A minibinder for a Polynucleobacter 3-hydroxyisobutyryl-CoA hydrolase

The target hydrolase: MSDEILFEKKSGLGLITLNRPKALNALNYSMIKLLHQTLKIWADDSEVLAVLIQGEGEKAFCAGGDIRSIYESITSGGDEHAHFFRDEYALNEYIYTYPKPYIALMNGYVMGGGMGISQGAGFRVATERSKISMPEVVIGYFPDVGASHFLSKCPGSIGEYLALTGVTLDAEDAFYANLVDWILPAEKIGNFIEQLQNLQGDISASSQVVDILHSLGGRNTPINAALAEKHPLIDSIFSLPRVEQVIAKLEQVAPNGPAWLAETTELMKKRSPIAMVGALETIHRGKHLSISECFGMELALSARWIEVGDFVEGIRALIIDKDNSPQWAYTLPELNEQKVQSLFPLLSKY

The 86-residue starting binder: SKEEIEKELLEIAEELLDDAVSYPNVEKVMLFYFGVYAGSPPKGEIIIFIHKKNGERIKIEGVIQFDEDIEESIEKIKEEIKKKLS

A model of the two together, with the target as the first chain:
């Protein structure tokens, strides 16, 4: 068994610890396989009443996946990256239907694949240290791991904003965006884990988790969300159907608006055009798909992205060579409606 | 070749869509995913979604072994479709 992910049964609690703190607890293929396998075993284990997943250290819950290994697999002409995405999405989907309380302790950075193992949780618990984002467009990818589902469920057009910009949210903003359920003081984490070891088997495990969270000062209502003040402008801009319209609107309103509009405009101009167009389309489609359909769409898109997307170039420029000068394959005008539709190979019969 | 197997997998997928859409309680069927993986034998995977007229949505995950028993793989998927639509 790898020491990169730890599994412990502690008096009715199945405790999972991501243990790559120097890599911000990034998920690799072995961790994904072991996590999925253990969750299946614990689903049928009468000694396990609830499951909690946490990250080792104070800096990150999980800051994504093993991007370097994926890059090496693609550039060597292998297919390990395809197995990675397939098995990751199967794990992400399984979490949505987990038959016991699954508690994601989203303390510190929660990014990309870290969102994938948290968003299906029955208890998405943030702290004042939480820093939450879907930054895939930054490296020329699309928000995956269920993001077509959970970003499409954000209020108004907040999901589109998060997908196209990759901006980071604190716990209050993430709560406002429907990305967390609880905010717990970080200093109470130890007590929380201790009390979860005293669950009674003859009482609803979920109701006991709620009571413990309340007793420790956990909140399931927001108090301060800076995002709420931005929300009307986000809706007026990010509700537009095409990326070029979003950018044009930003350029129109930013000179006389709050500073964050100009900052957003400059961020989006640096993003991969095909990544943004793909990200927006996945959110739009996700609004009308079941969670299972969302994962099916994302898996097909992940395979397509290797062929036509900017993923390899984004990783090369930002992670491998670190020159921060990606050469994106397309301009926005080149990505007409027909090209966008071709990214989504769907065959239907009526 | 991989290209030839992908073409055969698409033909199988279309056959399965035709089978599923023939049921009177089905509104629409969709192929969301197909992929071919190396091995002995090579393996095809598909994901099909069926929308029933009553609003229910059904996921079918199929595995096709590209060997002498390919028809057995196809029949197993058809039986799953039949079971879930009955």
């Amino acid at each position: 068994m790898s020491d990169e992910i730890l599994f412990e049964k502690k008096s009715g609690l199945g405790l999972i610890t991501l243990n790559r703190p120097k890599a911000l607890n990034a998920l690799n293929y072995s961790m994904i396989k072991l996590l999925h396998q253990t969750l299946k075993i614990w689903a049928d284990d009468s000694e396990v009443l609830a499951v909690l997943i946490q990250g080792e250290g104070e800096k990150a819950f999980c800051a994504g996946g093993d991007i370097r290994s994926i890059y090496e697999s693609i550039t060597s002409g292998g297919d390990e990256h395809a197995h990675f995405f397939r098995d990751e999405y199967a794990l992400n989907e399984y979490i949505y239907t987990y038959p016991k309380p699954y508690i994601a302790l989203m303390n510190g950075y929660v990014m990309g694949g870290g969102m994938g193992i948290s968003q299906g949780a029955g208890f998405r618990v943030a702290t004042e240290r939480s820093k939450i984002s879907m930054p895939e467009v930054v490296i020329g990818y699309f928000p995956d791991v269920g993001a077509s589902h959970f970003l499409s469920k954000c209020p108004g057009s907040i999901g589109e904003y998060l997908a196209l910009t990759g901006v980071t949210l604190d716990a209050e903003d993430a709560f406002y965006a429907n990305l967390v359920d609880w905010i717990l003081p970080a200093e109470k984490i130890g007590n929380f884990i201790e009390q979860l070891q005293n669950l009674q088997g003859d009482i609803s495990a979920s109701s006991q988790v709620v009571d413990i969270l309340h007793s420790l000062g956990g909140r399931n209502t927001p108090i301060n969300a800076a995002l709420a003040e931005k929300h009307p402008l986000i809706d007026s801009i990010f509700s537009l159907p095409r990326v070029e319209q979003v950018i044009a609107k930003l350029e129109q309103v930013a000179p006389n608006g709050p500073a964050w509009l100009a900052e957003t405009t400059e961020l989006m101009k640096k993003r991969s055009p095909i990544a943004m167009v793909g990200a927006l389309e996945t959110i739009h489609r996700g609004k009308h798909l079941s969670i299972s359909e969302c994962f099916g769409m994302e898996l097909a898109l992940s395979a397509r992205w290797i062929e036509v997307g900017d993923f390899v170039e984004g990783i090369r420029a930002l992670i491998i060579d670190k020159d921060n000068s990606p050469q994106w394959a397309y301009t926005l005008p080149e990505l007409n409606e027909q090209k966008v539709q071709s990214l989504f190979p769907l065959l239907s019969k009526y | 070749s991989k290209e030839e197997i992908e073409k055969e997998l698409l033909e199988i997928a279309e056959e399965l869509l035709d089978d599923a859409v023939s049921y009177p309680n089905v509104e629409k069927v969709m192929l969301f995913y197909f992929g071919v993986y190396a091995g002995s034998p090579p393996k095809g995977e598909i994901i099909i979604f069926i929308h029933k007229k009553n609003g229910e949505r059904i996921k079918i995950e199929g595995v096709i072994q590209f060997d002498e028993d390919i028809e057995e793989s196809i029949e197993k998927i058809k039986e799953e479709i039949k079971k879930k639509l009955s």

In the starting model, the binder's first strand paired with the target's C-terminal strand, making backbone hydrogen bonds to Leu347 and Lys349. The binder's first helix lay alongside, while side chains from its sheet met the target helix running through Glu293 and Ala300 and reached across to Arg86. Binder residues named here are all numbered below 60, and target residues above 70.

All structures and changes in binding were computed predictions, not measurements. Each candidate was made from the running best, and its mutations were carried forward only where stated.

1. For alanine in place of Phe49, the prediction was sharply impaired binding. From the binder's second strand, the ring had rested against the target's Ser292 and Glu293. A methyl group could cover little of that surface, which may be why the candidate could not be placed reliably.

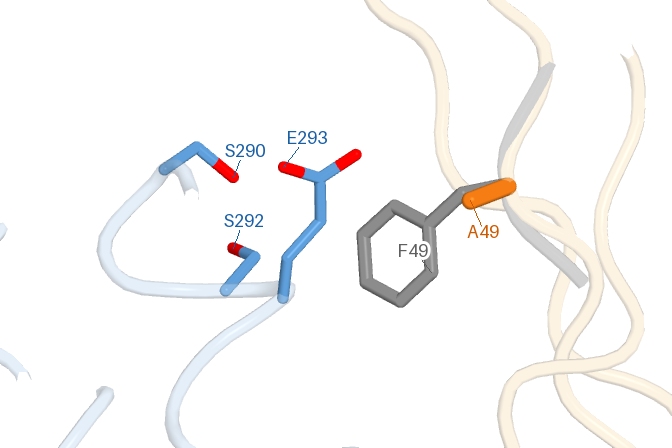
Alanine in place of Phe49, overlaid on the earlier pose near Ser290, Ser292 and Glu293, with the old side chain gray, the new one orange and target residues blue. Throughout, dashed lines are the polar contacts of just the one model drawn; only those that persist from model to model count as bonds in the text.

2. Swapped into the running best, tyrosine in place of Phe32 and serine in place of Arg57 greatly weakened predicted binding. Phe32, on the first strand, had nestled among the target's Leu289, Glu293, Gly296, Met297 and Leu346. Arg57, on the third, had formed a salt bridge with Glu293 and a hydrogen bond to the His288 backbone. No dependable pose emerged; either burying a hydroxyl or losing the arginine could have been responsible.

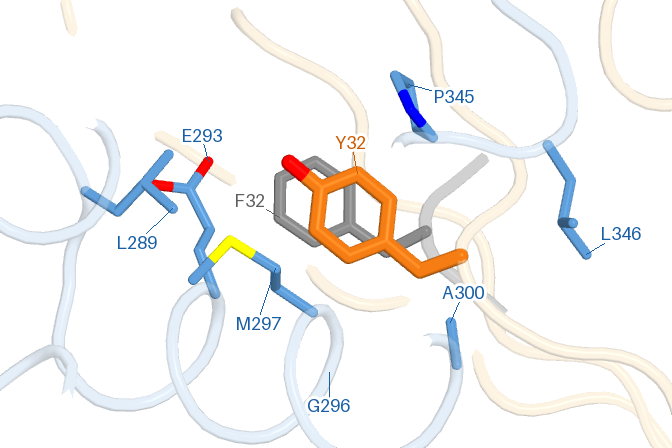
Tyrosine in place of Phe32, with target residues including Leu289, Gly296, Met297 and Leu346.

3. The candidate with phenylalanine in place of Tyr33 and methionine in place of Phe49 was predicted to engage the target far less strongly than the running best. Tyr33 had lain against the target's Leu299 and Ala300. One mutation removed a hydroxyl and the other traded a flat ring for a flexible chain, but the uncertain pose left their effects inseparable.

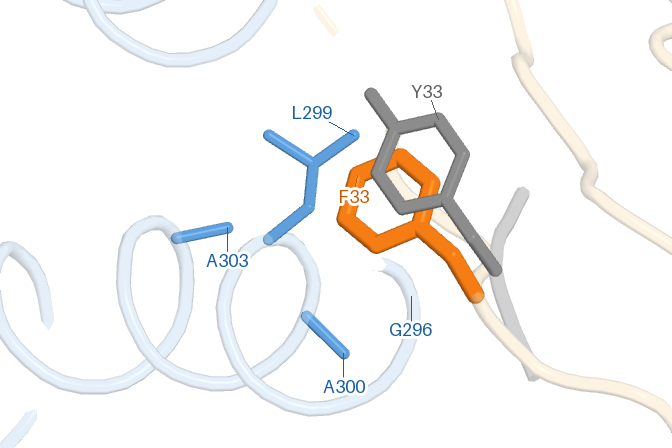
Phenylalanine in place of Tyr33, near the target's Gly296, Leu299, Ala300 and Ala303.

4. Relative to the running best, tyrosine in place of Phe32 with methionine in place of Arg57 seemed to disfavor the modelled complex. The loss was milder than with serine at 57, although the pose was again unreliable. Methionine retained some of arginine's length but could not pair with the target's Glu293, and the tyrosine remained equally suspect.

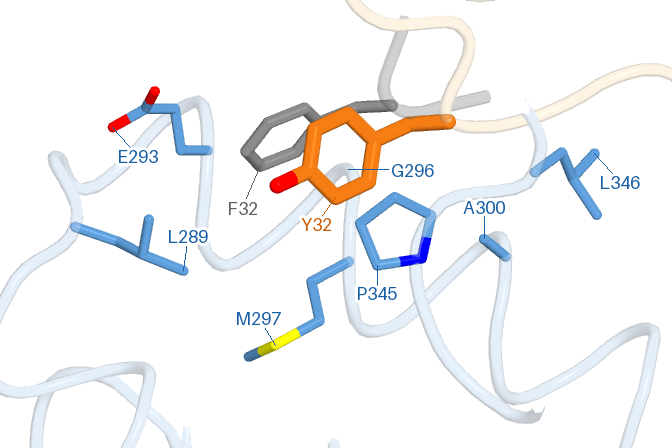
Tyrosine in place of Phe32, amid the target's Leu289, Glu293, Met297 and Leu346.

5. With asparagine in place of Val29 and isoleucine in place of Glu45, the model returned much poorer binding. Val29 had met the target's Lys349 through both backbone and side chain, and Glu45 had paired with the target's Arg86. Asparagine is a weaker strand former and isoleucine has no charge, so either might explain the failure to settle on a pose.

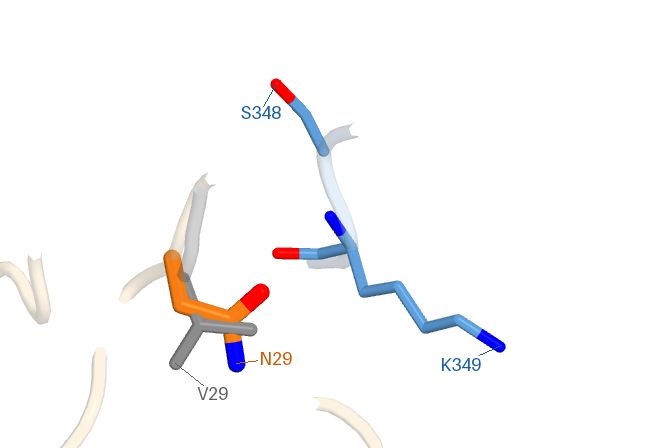
Asparagine in place of Val29, overlaid on the earlier pose beside the target's Ser348 and Lys349.

6. Introducing valine in place of Glu14 cut predicted binding severely. From the first helix, the glutamate had leaned on the target's Lys349 and formed a salt bridge with it. The new placement was uncertain, but valine probably cost both that charge pairing and some helix stability.

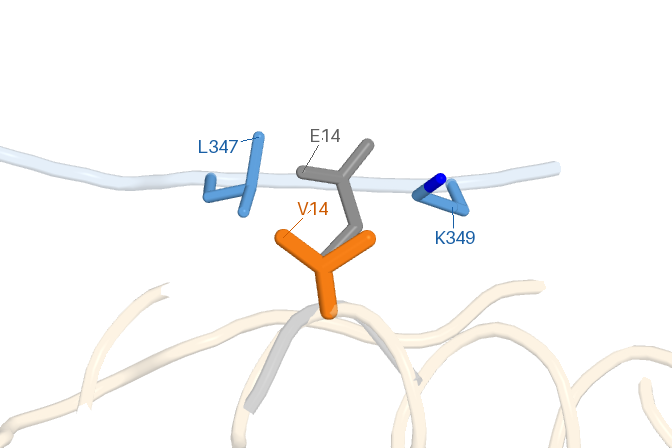
Valine in place of Glu14, overlaid on the earlier pose near the target's Leu347 and Lys349.

7. The candidate carrying isoleucine in place of Glu14 and tryptophan in place of Phe32 bound far more weakly in the prediction, with no trustworthy pose. Isoleucine, like valine, could not offer the target's Lys349 a charge. Tryptophan may have crowded the space by Gly296, but the change at 14 could have sufficed.

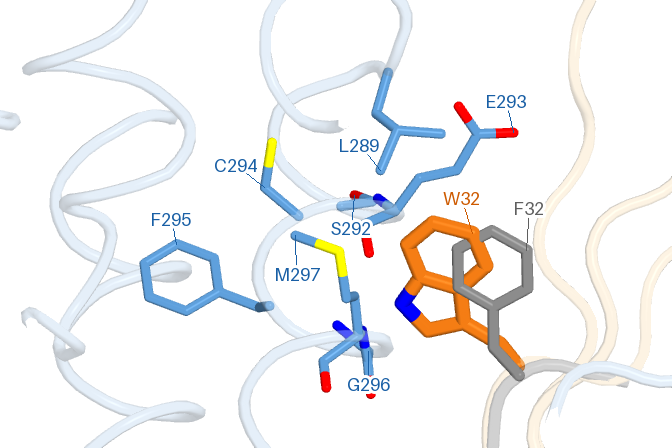
Tryptophan in place of Phe32, overlaid on the earlier pose by target residues including Leu289, Glu293, Gly296 and Met297.

8. Aspartate in place of Glu45 with isoleucine in place of Phe49 appeared strongly to disfavor the computed complex, leaving its geometry unresolved. Aspartate kept the charge but had less reach toward the target's Arg86, and isoleucine offered no flat face to Ser292 and Glu293. Neither mutation could be blamed alone.

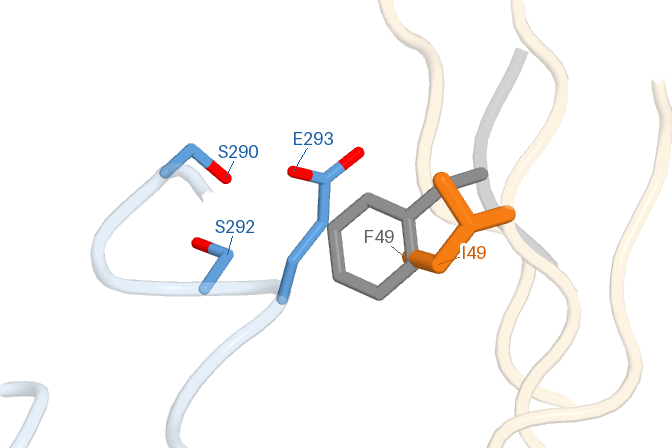
Isoleucine in place of Phe49, beside the target's Ser290, Ser292 and Glu293.

9. For valine in place of Ala20 and glutamate in place of Val36, the prediction was greatly improved binding, and this became the running best. Neither original residue had held a steady target contact, nor did Val20 in the helix. Glu36, on the first strand, formed a salt bridge with the target's Arg86. Elsewhere, the binder's Lys2 paired with Glu307, Leu10 reached Leu347 and Leu17 reached Ser348, while some contacts with target residues 348 to 350 lapsed. The new charge pair was a plausible cause, though untested alone.

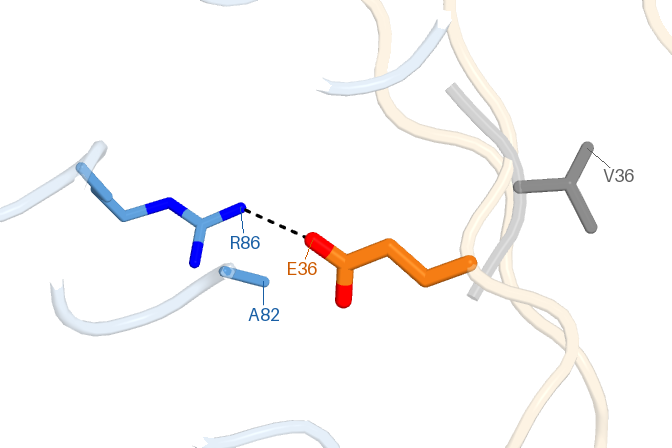
Glutamate in place of Val36, with the old binder overlaid on the new pose near the target's Ala82 and Arg86.

10. Placed in the running best, histidine in place of Glu27 and alanine in place of Tyr33 lowered predicted binding. Tyr33 had by now come to lie along the target's Pro345, Leu346 and Leu347, with a backbone hydrogen bond to Pro345. Alanine lost that packing and bonded to the Leu346 and Leu347 backbone in a different pose. His27 gave up only glancing contacts with Lys349 and Tyr350, so the missing ring seemed the likelier cause.

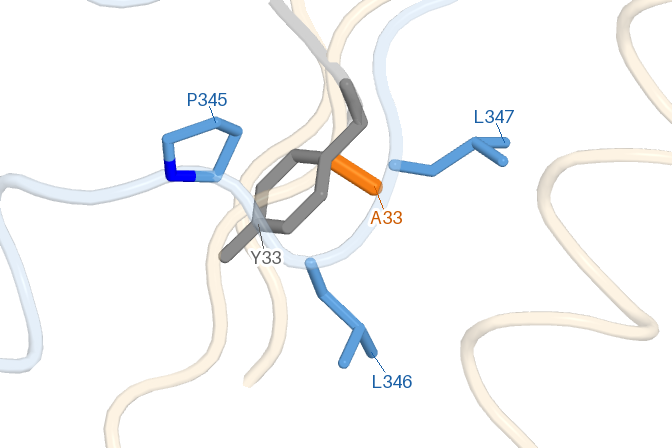
Alanine in place of Tyr33, beside the target's Pro345, Leu346 and Leu347.

11. The candidate with proline in place of Leu17 was expected to hold the target much less firmly than the running best. Leucine had covered the target's Leu347, Ser348 and Lys349, whereas proline made no steady contact. The binder's Leu10 and Val29 also lost packing, suggesting that proline had distorted the first helix.

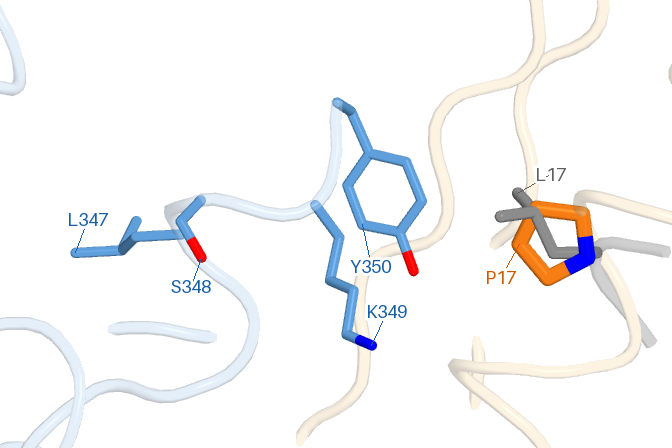
Proline in place of Leu17, near target residues Leu347 to Tyr350.

12. Glycine in place of Ala38 seemed to leave the modelled complex about as favorable as before. This loop position only grazed the target's Gly77 and Gly78, with glycine also brushing Asp79, so the methyl group apparently mattered little.

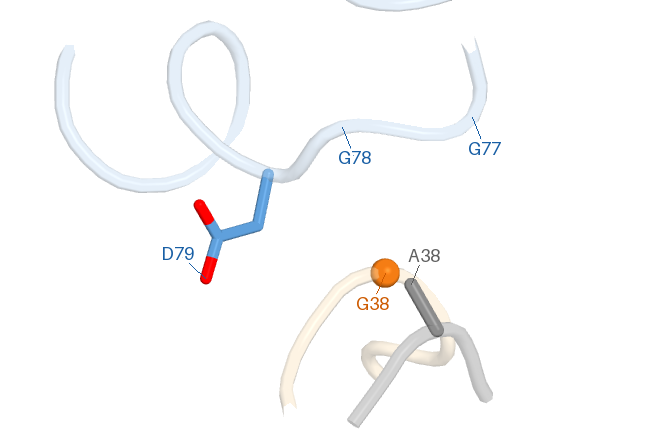
Glycine in place of Ala38, near the target's Gly77, Gly78 and Asp79.

13. With valine in place of Gly35, the model returned much stronger binding, giving a new running best. Glycine had made no steady contact and valine merely skimmed the target's Ala303, while the binder's Ala38 settled against Asp79. These contacts hardly explained so large a gain. Valine favors strand geometry far more than glycine does, and it may have steadied the first strand.

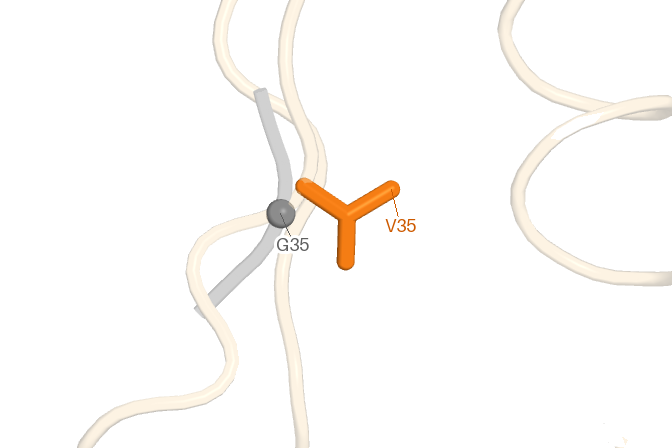
Valine in place of Gly35, with no target residue close enough to be drawn.

14. Swapped in together, glutamate in place of Asp19 and valine in place of Met30 improved predicted binding, and both were kept. Position 19 made no steady contact in either form. Met30 had touched the target's Leu289, Glu293 and Leu346; valine retained only Leu346. The binder's Phe32 picked up Glu293 and Tyr33 picked up Leu346, while Phe49 left Gly296. Repacking may have helped, as may glutamate's preference for helices and valine's for strands.

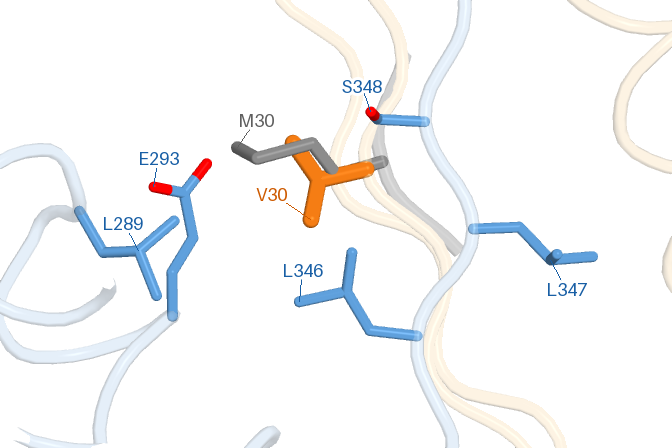
Valine in place of Met30, with target residues including Leu289, Glu293 and Leu346.

15. The candidate with methionine in place of Leu10 was predicted to bind about as well as the running best. This helix position lost its contact with the target's Leu347, while the binder's Val30 gained Glu293 and Tyr33 lost Leu346. The leucine's contact was apparently dispensable or compensated.

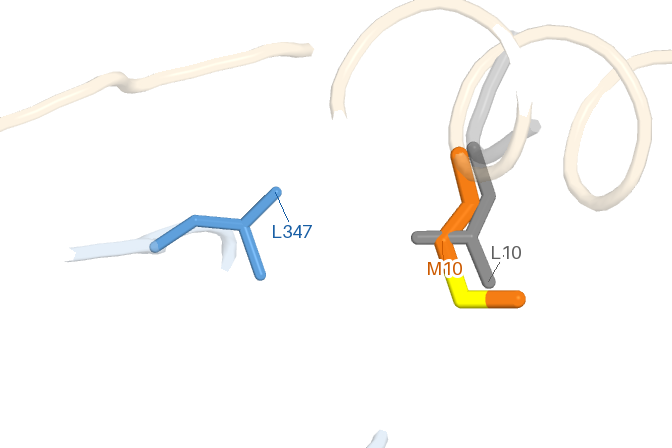
Methionine in place of Leu10, near the target's Leu347.

16. Relative to the running best, aspartate in place of Glu27 left computed binding essentially unaffected. Both acids just brushed the target's Tyr350, so side-chain length probably counted for little at this edge.

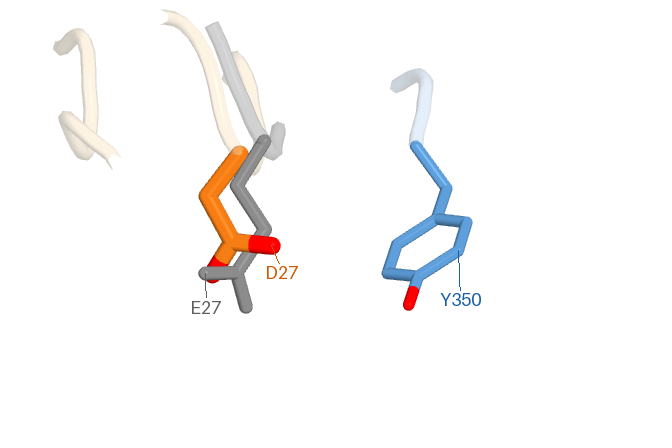
Aspartate in place of Glu27, near the target's Tyr350.

17. For histidine in place of Tyr33 and glutamate in place of Lys59, the prediction was weaker binding. Histidine kept the backbone bond to the target's Pro345 and the packing against Pro345 and Leu347, but lost Leu346. A smaller, more polar ring may have suited this nonpolar stretch less well, although candidate 15 had shed the same contact harmlessly. Position 59 made no steady contact before or after, yet its charge reversal could have contributed.

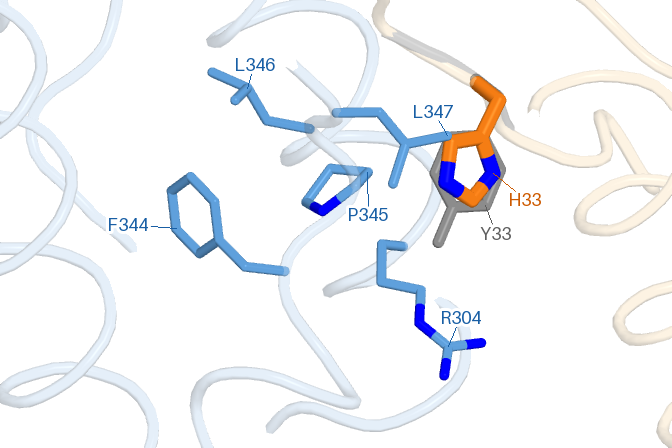
Histidine in place of Tyr33, with target residues including Pro345, Leu346 and Leu347.

The best design overall was candidate 14, carrying Glu19, Val20, Val30, Val35 and Glu36. It had a confidently modelled interface and was predicted to bind far better than the start.

Its sequence: SKEEIEKELLEIAEELLDEVVSYPNVEKVVLFYFVEYAGSPPKGEIIIFIHKKNGERIKIEGVIQFDEDIEESIEKIKEEIKKKLS

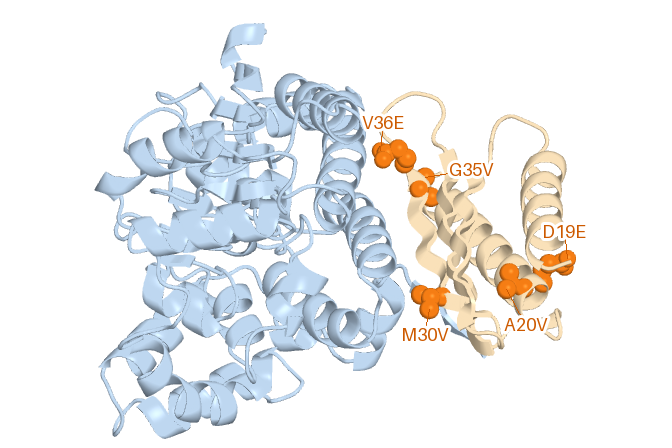
The whole final complex, with the target pale blue, the binder pale orange and side chains that differ from the start as orange spheres.

The predictions favored a binder that paired its strand with target residues 345 to 349 through the backbones of Val29, Leu31 and Tyr33, with Leu17 covering that segment from the helix. They favored valine over glycine at 35, and possibly valine at 30, suggesting that a firm strand mattered even away from direct contacts.

Aromatic side chains carried much of the packing: Phe32 by the target's Gly296 and Met297, Tyr33 along Pro345 to Leu347, Phe34 on Leu299, Ala300 and Ala303, and Phe49 on Ser292 and Glu293. Every candidate altering 32, 33 or 49 fared worse, though only alanine at 49 was tested alone, and 34 was never varied.

Around these, the models favored complementary charges: binder Glu45 for Arg86, Asp18 for Lys349, Glu6 for Arg304 and Lys2 for Glu307. The salt bridges from Glu14 and Glu36 were absent from the final interface, so their lasting roles were less certain. Positions 10, 27 and 38 tolerated conservative changes. The clearest things to avoid, by prediction, were proline at 17, valine for the acid at 14 and cutting Phe49 back to alanine.